The target was the PpiC domain of the foldase PrsA from Lactococcus lactis subsp. cremoris.

Target sequence: QPKVTVQHILTSDEDTAKQVISDLAAGKDFAMLAKTDSIDTATKDNGGKISFELNNKTLDATFKDAAYKLKNGDYTQTPVKVTDGYEVIKMIN

Starting nanobody, numbered sequentially along the chain: QLQLVESGGGLVQAGGSMRLSCAASRNIIDLAMGWHRQAPGKQRELVAKIYKGDTYYADSVKGRFTISRDNTKNTVYLQMNSLKVEDTAVYYCAAKLFPSSRPYWGQGTQVTVSS

In silico complex, binder last:
């Protein structure tokens, strides 16, 4: 199965996610923002990278829907509400 | 299928301590584990999470709560010290099979902190 790779930043509140999006629009590096701002302990130190099979069935549905709408290199323009907080997601490939 | 069973809740006086346990039905070494809580009339909120050795704590519990795990027992713990009345809630164990997956939830255990 083909794999999808994204970068993501999980924040505890919506305003922090909005600031991350603003920082990305200003040209800041996604991986550095993940290290400083993400509360996802599993991925924050690896640039926020996760990979999953295209037909993955356990991915959070809201996360998946937002990620699959992105073209390569694009990131979400509004915070995505998930169980642990708010996501900013960038499609890599 | 992953099943999670919380235990250790109950009644405790303010300032006291309590330890919650979450037993998983499978090996948890590669899982992201966490604790959430839901007070009456409030939304469920993240309390703490652990992935291997890396931890996160909500600001409201930092310095008072410690999450840990014992991989040989497939169990995650929440040590709660210096408990306050506002810590009263149902506490839920959560597990994710990989980052950003939908969590599996336990049924919850009630913690009541009396003044």
């Amino acid at each position: 199965q083909p794999k999808v790779t994204v970068q993501h930043i999980l924040t505890s509140d919506e305003d922090t996610a909005k600031q991350v999006i603003s920082d990305l629009a200003a040209g800041k590096d996604f991986a550095m923002l993940a290290k400083t701002d993400s509360i996802d302990t599993a991925t924050k130190d690896n640039g926020g990278k996760i990979s999953f099979e295209l037909n993955n069935k356990t991915l959070d549905a809201t996360f998946k829907d937002a990620a699959y709408k992105l073209k390569n290199g694009d990131y979400t323009q509004t915070p995505v509400k998930v169980t642990d907080g708010y996501e900013v997601i960038k499609m890599i490939n | 299928q992953l099943q999670l069973v919380e235990s250790g809740g109950g009644l405790v006086q303010a300032g006291g301590s309590m330890r919650l346990s979450c037993a998983a039905s499978r090996n948890i070494i590669d899982l992201a584990m966490g604790w959430h809580r839901q007070a009456p009339g409030k939304q469920r909120e993240l309390v703490a999470k652990i992935y291997k050795g890396d931890t996160y704590y909500a600001d409201s519990v930092k310095g008072r709560f410690t999450i840990s795990r014992d991989n040989t027992k497939n169990t995650v713990y929440l040590q709660m010290n210096s408990l306050k009345v506002e810590d009263t809630a149902v506490y839920y164990c959560a597990a994710k099979l990989f980052p950003s997956s939908r969590p599996y939830w336990g049924q919850g255990t009630q913690v009541t902190v009396s003044s």

All structures and effects described here are model predictions, and none has been checked in an experiment.

The first candidate carried Phe98→Ser in the binder's CDR3, and computed binding went down sharply against the starting design, which served as the initial reference. The phenylalanine ring had rested against the target's loop residues Asn56, Thr58 and Leu59. With serine, no reliable binding arrangement emerged, suggesting that this version of the binder depended on the ring.

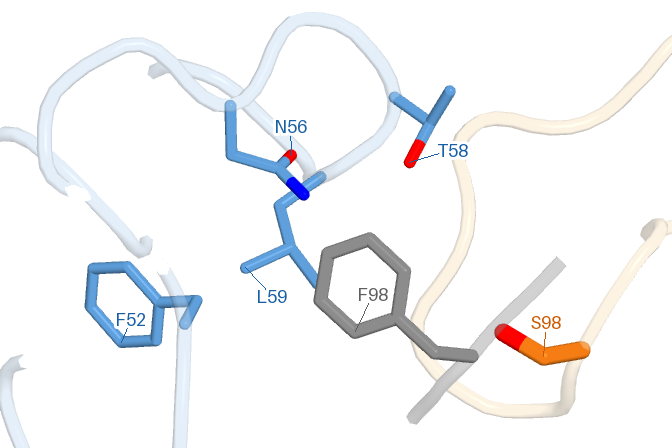
Phe98→Ser near the target's Phe52, Asn56, Thr58 and Leu59, with the old side chain in gray, the new one in orange and target residues in blue. Each close-up shows one of several predicted models, with close polar atoms joined by dashes; the text follows the consensus of the predictions, so the two can differ.

Phe98→Gly was also predicted to bind far more weakly. Glycine removed the side chain that had met the target's loop and probably made CDR3 more flexible. The binder's placement became uncertain, and Phe98 stayed.

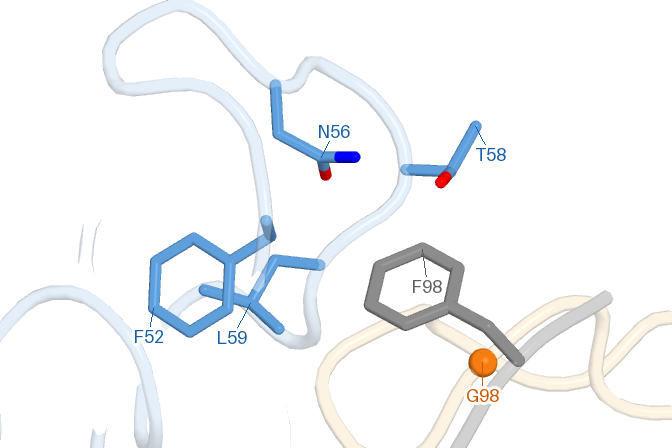
Phe98→Gly laid onto the reference pose, beside the target's Phe52, Asn56, Thr58 and Leu59.

With Tyr56→Glu in CDR2, predicted affinity fell steeply. The tyrosine had leaned on the target's Ile39, a hydrophobic loop residue. A charged carboxylate is a poor substitute for an aromatic face in such a contact, which may be why the complex could no longer be modelled with confidence.

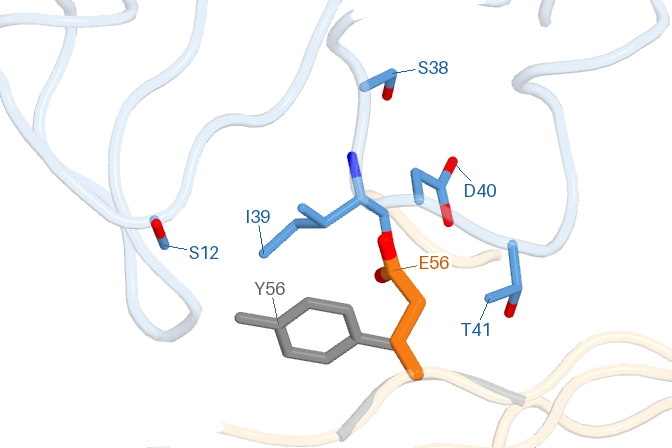
Tyr56→Glu laid onto the reference pose, near the target's Ile39, Asp40 and Thr41.

Ala32→His in CDR1 came out ahead in the prediction and became the reference. Alanine had made no consistent contact, and histidine only grazed the target's Ala42. Elsewhere, the binder's Lys49 gained a hydrogen bond to the backbone of target Ile39, and its Pro99 met target Asp40. The binder's Asp54 also no longer sat close to the like-charged target Asp45, although contacts from binder Tyr51 to target Thr41 and from binder Phe98 to target Thr58 were lost. The benefit therefore seemed mostly indirect, perhaps from a small change in how the binder sat.

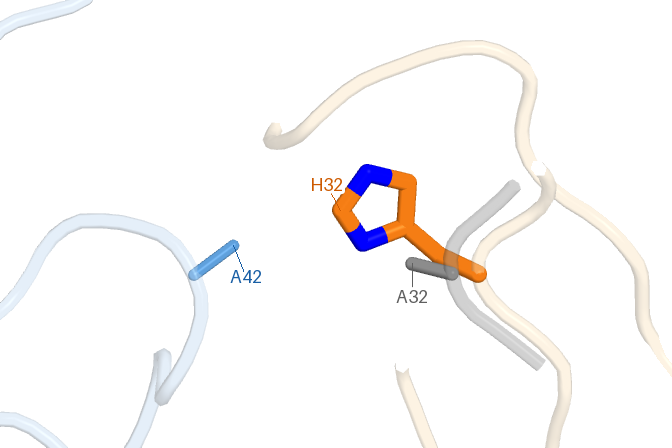
Ala32→His beside the target's Ala42.

On that background, Tyr56→Thr was expected to reduce affinity greatly. The contact with target Ile39 gave way to an unresolved binding geometry. Threonine is uncharged, so this result and the earlier glutamate pointed to a shared problem, the loss of the ring's reach and surface.

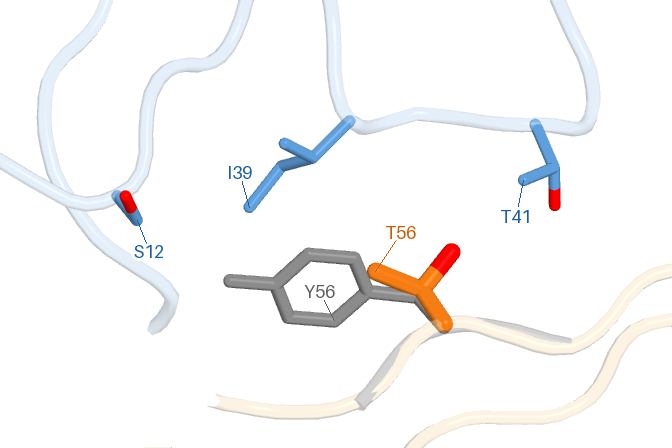
Tyr56→Thr laid onto the reference pose, near the target's Ser12, Ile39 and Thr41.

Ser101→Thr in CDR3 sent computed binding far down. Serine had lain against the target's Thr58, whereas the variant had no dependable placement. Threonine adds only a methyl group, but branching next to the backbone may have crowded or reshaped this stretch of the loop.

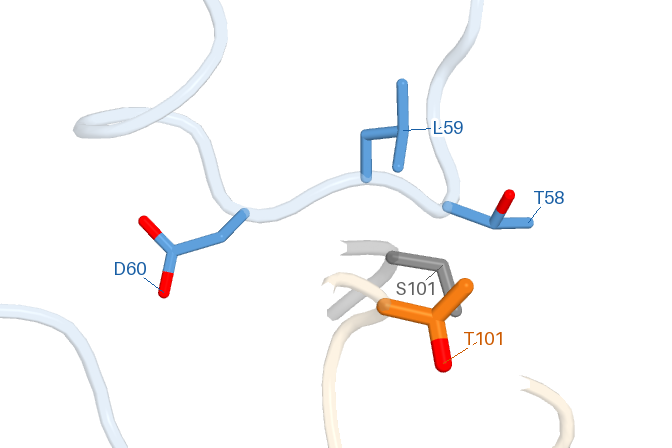
Ser101→Thr alongside the target's Thr58, Leu59 and Asp60.

The Phe98→Thr candidate finished far behind in the prediction. In the current reference, the ring touched the target's Ile50, Phe52, Asn56 and Leu59, a largely hydrophobic surface. Threonine presumably covered too little of it to support this version of the binder, and no convincing complex formed in the model.

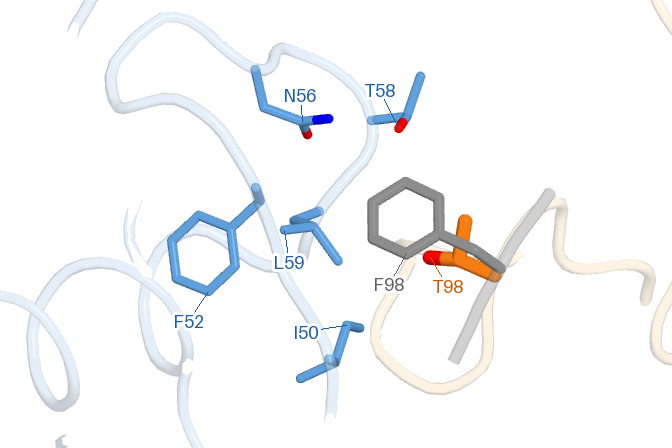
Phe98→Thr near the target's Ile50, Phe52, Asn56 and Leu59.

With Leu97→Asp in CDR3, predicted affinity rose, and the edit joined His32 in the reference. Leucine had touched the target's Thr58, while aspartate made no lasting contact, and the binder's Phe98 also lost its contact with target Asn56. These losses did not explain the gain, though a residue left facing water may be better off charged than hydrophobic.

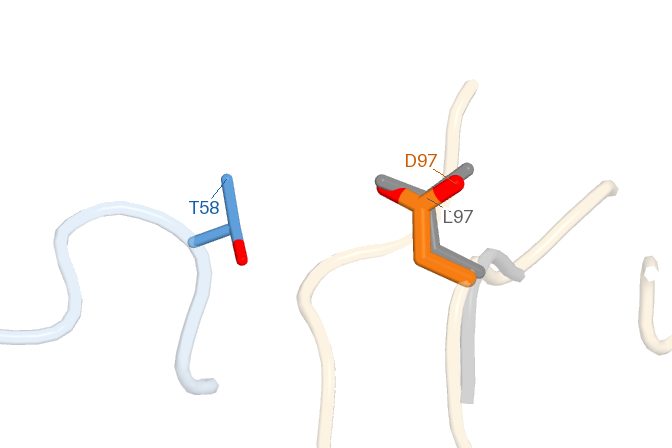
Leu97→Asp near the target's Thr58.

Asp54→Asn in CDR2 was predicted to bind much more weakly. Both side chains sat against the target's Thr41, and the binder's Lys49 even gained a salt bridge to target Asp40. The edit removed a charge while keeping nearly the same shape, and the contacts offered no clear reason for so large a drop.

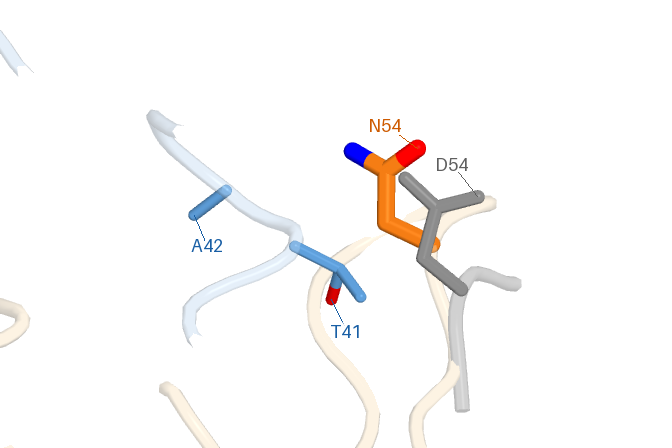
Asp54→Asn beside the target's Thr41 and Ala42.

Ser101→Glu + Arg102→Pro lowered computed binding severely and left the binder's position in doubt. Ser101 had brushed the target's Thr58, Leu59 and Asp60, while Arg102 had hydrogen-bonded to the backbones of target Lys57 and Thr58. Glutamate could have been repelled by Asp60, and proline cannot donate a hydrogen bond, so either edit or both might have been responsible.

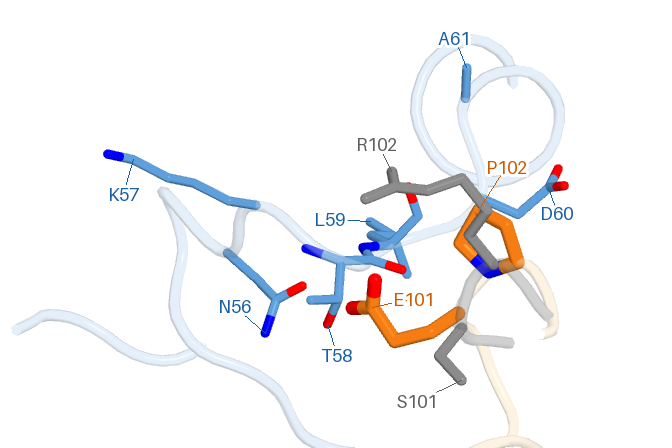
Ser101→Glu + Arg102→Pro laid onto the reference pose, along the target's Lys57, Thr58, Leu59 and Asp60.

Lys49→Glu + Ser100→Ala came out behind in the prediction. In CDR2, Lys49 had formed a salt bridge with the target's Asp84 and a hydrogen bond to its Ile39 backbone. Glutamate instead put a negative charge near target Asp40 and Asp84. In CDR3, alanine preserved serine's backbone hydrogen bond with target Asp60 and its contact with target Phe63. Charge repulsion was thus the likelier cause, although neither edit was tried alone.

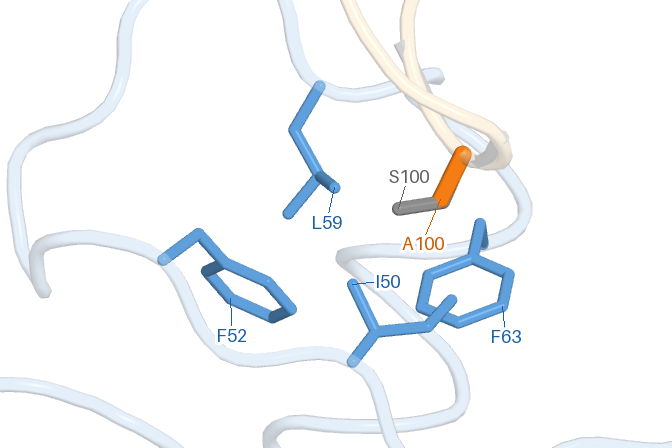
Ser100→Ala near the target's Ile50, Phe52, Leu59 and Phe63.

For Asp54→Gln + Tyr56→Leu, predicted affinity fell a long way. The original residues had met the target's Thr41 and Ile39, respectively, and the variant could not be placed reliably. Leucine kept the hydrophobic character without the flat ring, and glutamine lengthened position 54, but their effects could not be separated.

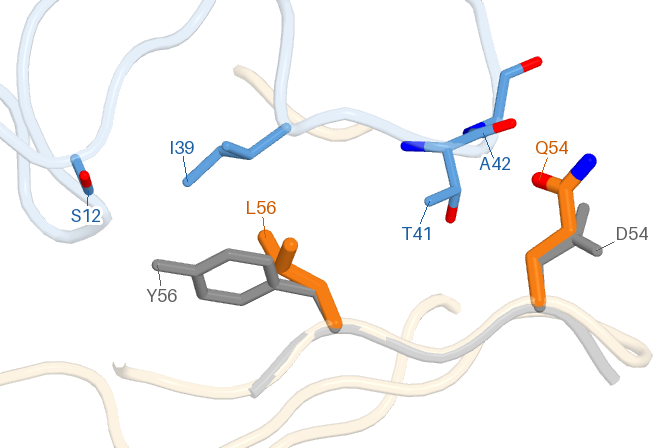
Asp54→Gln + Tyr56→Leu laid onto the reference pose, near the target's Ile39, Thr41 and Ala42.

Asp54→Ile was expected to reduce affinity substantially, and it yielded no trustworthy binding geometry. Where aspartate had met the target's Thr41, a branched hydrophobic side chain may have fitted poorly against that small polar residue.

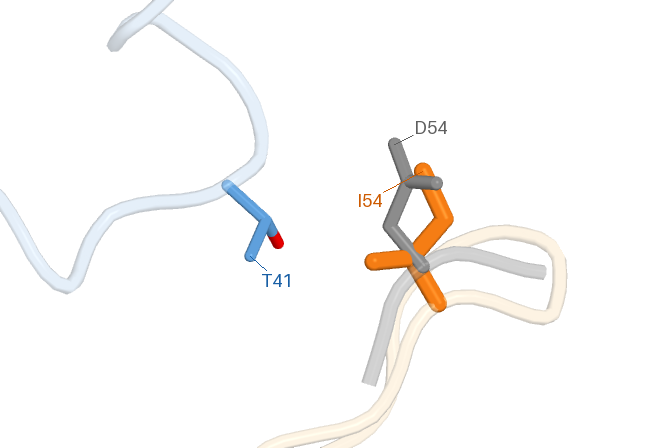
Asp54→Ile beside the target's Thr41.

With Ser100→Lys, computed binding went down heavily. Serine had rested on Phe63 in a target helix while its backbone hydrogen-bonded to that of target Asp60. The lysine variant found no well-defined position, plausibly because a long, charged side chain was hard to accommodate on this mostly hydrophobic patch.

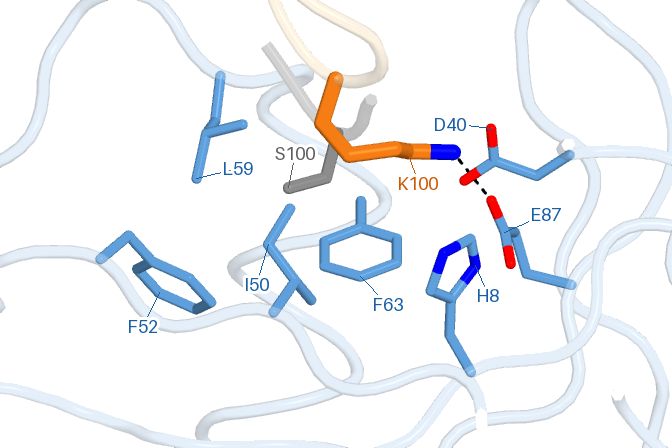
Ser100→Lys among the target's His8, Ile50, Phe52, Leu59, Phe63 and Glu87.

Asp54→Ser + Phe98→Ser was predicted to bind more tightly, and both edits entered the reference. Ser54 touched the target's Thr41 more lightly than aspartate had, Ser98 gave up the ring's contact with target Leu59, and the binder's Lys49 gained a salt bridge to target Asp40. That bridge had also appeared with Asp54→Asn, so it was hardly a sufficient explanation.

Phe98→Ser had been very costly in the starting design. By now, however, His32 and Asp97 were in place and the ring's only steady partner was target Leu59, so it may have become easier to spare. Ser54 might also have compensated, and neither edit could be credited individually.

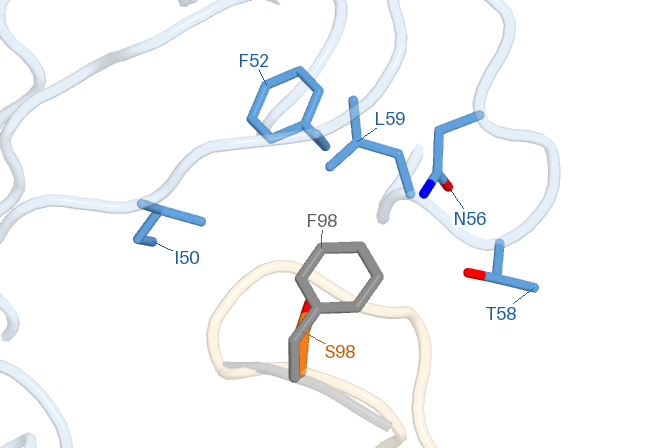
Phe98→Ser near the target's Ile50, Phe52, Asn56, Thr58 and Leu59.

Ser100→Val came out far ahead in the prediction and became the reference. Valine kept the backbone hydrogen bond to target Asp60 and the contact with target Phe63, and also reached the target's His8, Phe52 and Leu59. Its two methyl groups apparently filled a hydrophobic hollow that serine had left partly empty. On either side, the binder's Pro99 gained a contact with target Ile50, and its Ser101 settled against target Thr58 with a hydrogen bond. The salt bridge from binder Lys49 to target Asp40 disappeared.

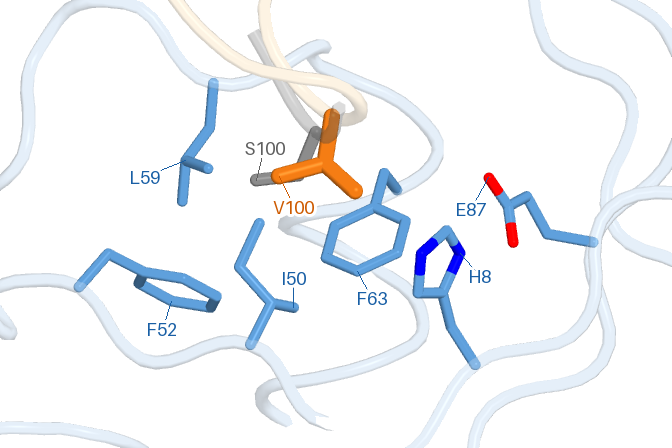
Ser100→Val among the target's His8, Ile50, Phe52, Leu59 and Phe63.

For Tyr56→Asn + Arg102→Pro, predicted affinity fell sharply. Asparagine still touched the target's Ile39. Proline lay against target Thr58, Leu59 and Asp60, but made none of arginine's hydrogen bonds to the target backbone from Lys57 to Leu59. The binder's Lys49 also lost its salt bridge with target Asp84, and its Val100 lost touch with target His8 and Phe52. The interface seemed to have loosened broadly, and either edit could have contributed.

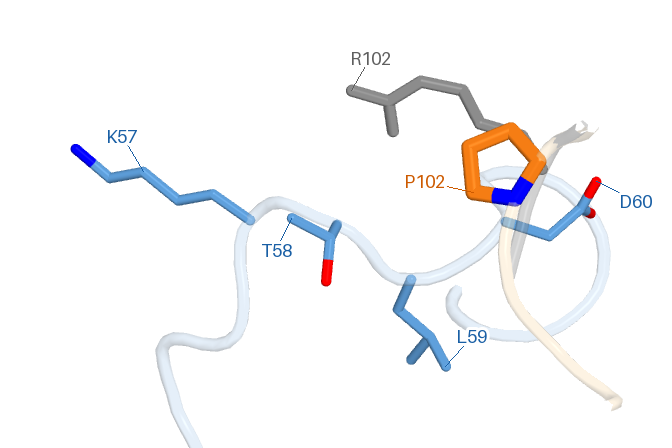
Arg102→Pro along the target's Lys57, Thr58, Leu59 and Asp60.

Val100→Trp was predicted to bind far more weakly. Tryptophan retained the backbone bond to target Asp60 and the contacts with target Leu59 and Phe63, but traded the target's His8 and Phe52 for Thr43 and Ile50. The binder's Pro99 and Ser101 lost the contacts they had gained alongside valine. The large ring probably could not sit in the hollow without displacing its neighbors.

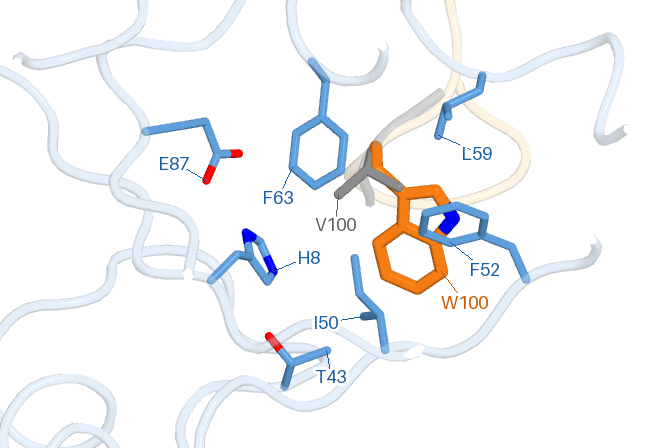
Val100→Trp near the target's His8, Thr43, Ile50, Phe52, Leu59 and Phe63.

The best design overall carried Ala32→His + Asp54→Ser + Leu97→Asp + Phe98→Ser + Ser100→Val. It was predicted to bind far more tightly than the start, with a confidently modelled interface.

Final sequence: QLQLVESGGGLVQAGGSMRLSCAASRNIIDLHMGWHRQAPGKQRELVAKIYKGSTYYADSVKGRFTISRDNTKNTVYLQMNSLKVEDTAVYYCAAKDSPVSRPYWGQGTQVTVSS

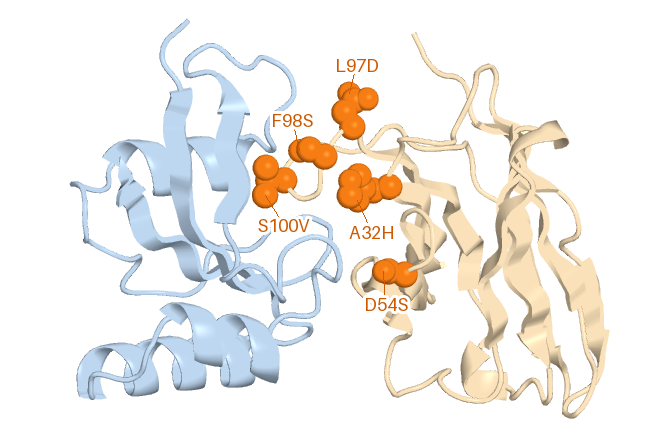
The whole final complex, with the target in pale blue, the binder in pale orange and the side chains that differ from the start as orange spheres.

Against this target, the predictions favored a compact hydrophobic side chain at binder position 100, where valine met the target's His8, Phe52, Leu59 and Phe63. Around it, they favored Pro99 against target Asp40 and Ile50, a small Ser101, and an Arg102 able to hydrogen-bond to the target backbone from Lys57 to Leu59. The target's Asp84 was matched by positive charges from binder Lys49 and Lys96 and a hydrogen bond from binder His36, while the binder's Leu46, Pro103 and Trp105 covered that loop. Along the target's Ile39 to Ala42, the preferred design placed aromatic Tyr51 and Tyr56 and a small Ser54. Binder His32 and Asp97 helped despite little or no direct contact.

The predictions argued against lysine or tryptophan at binder position 100, threonine at 101, asparagine or isoleucine at 54, and every tested replacement of Tyr56. Glutamate at 49 and proline at 102 also looked unfavorable, though they appeared only in paired edits. Removing the ring at 98 depended on context, and was tolerated only with His32, Ser54 and Asp97 present.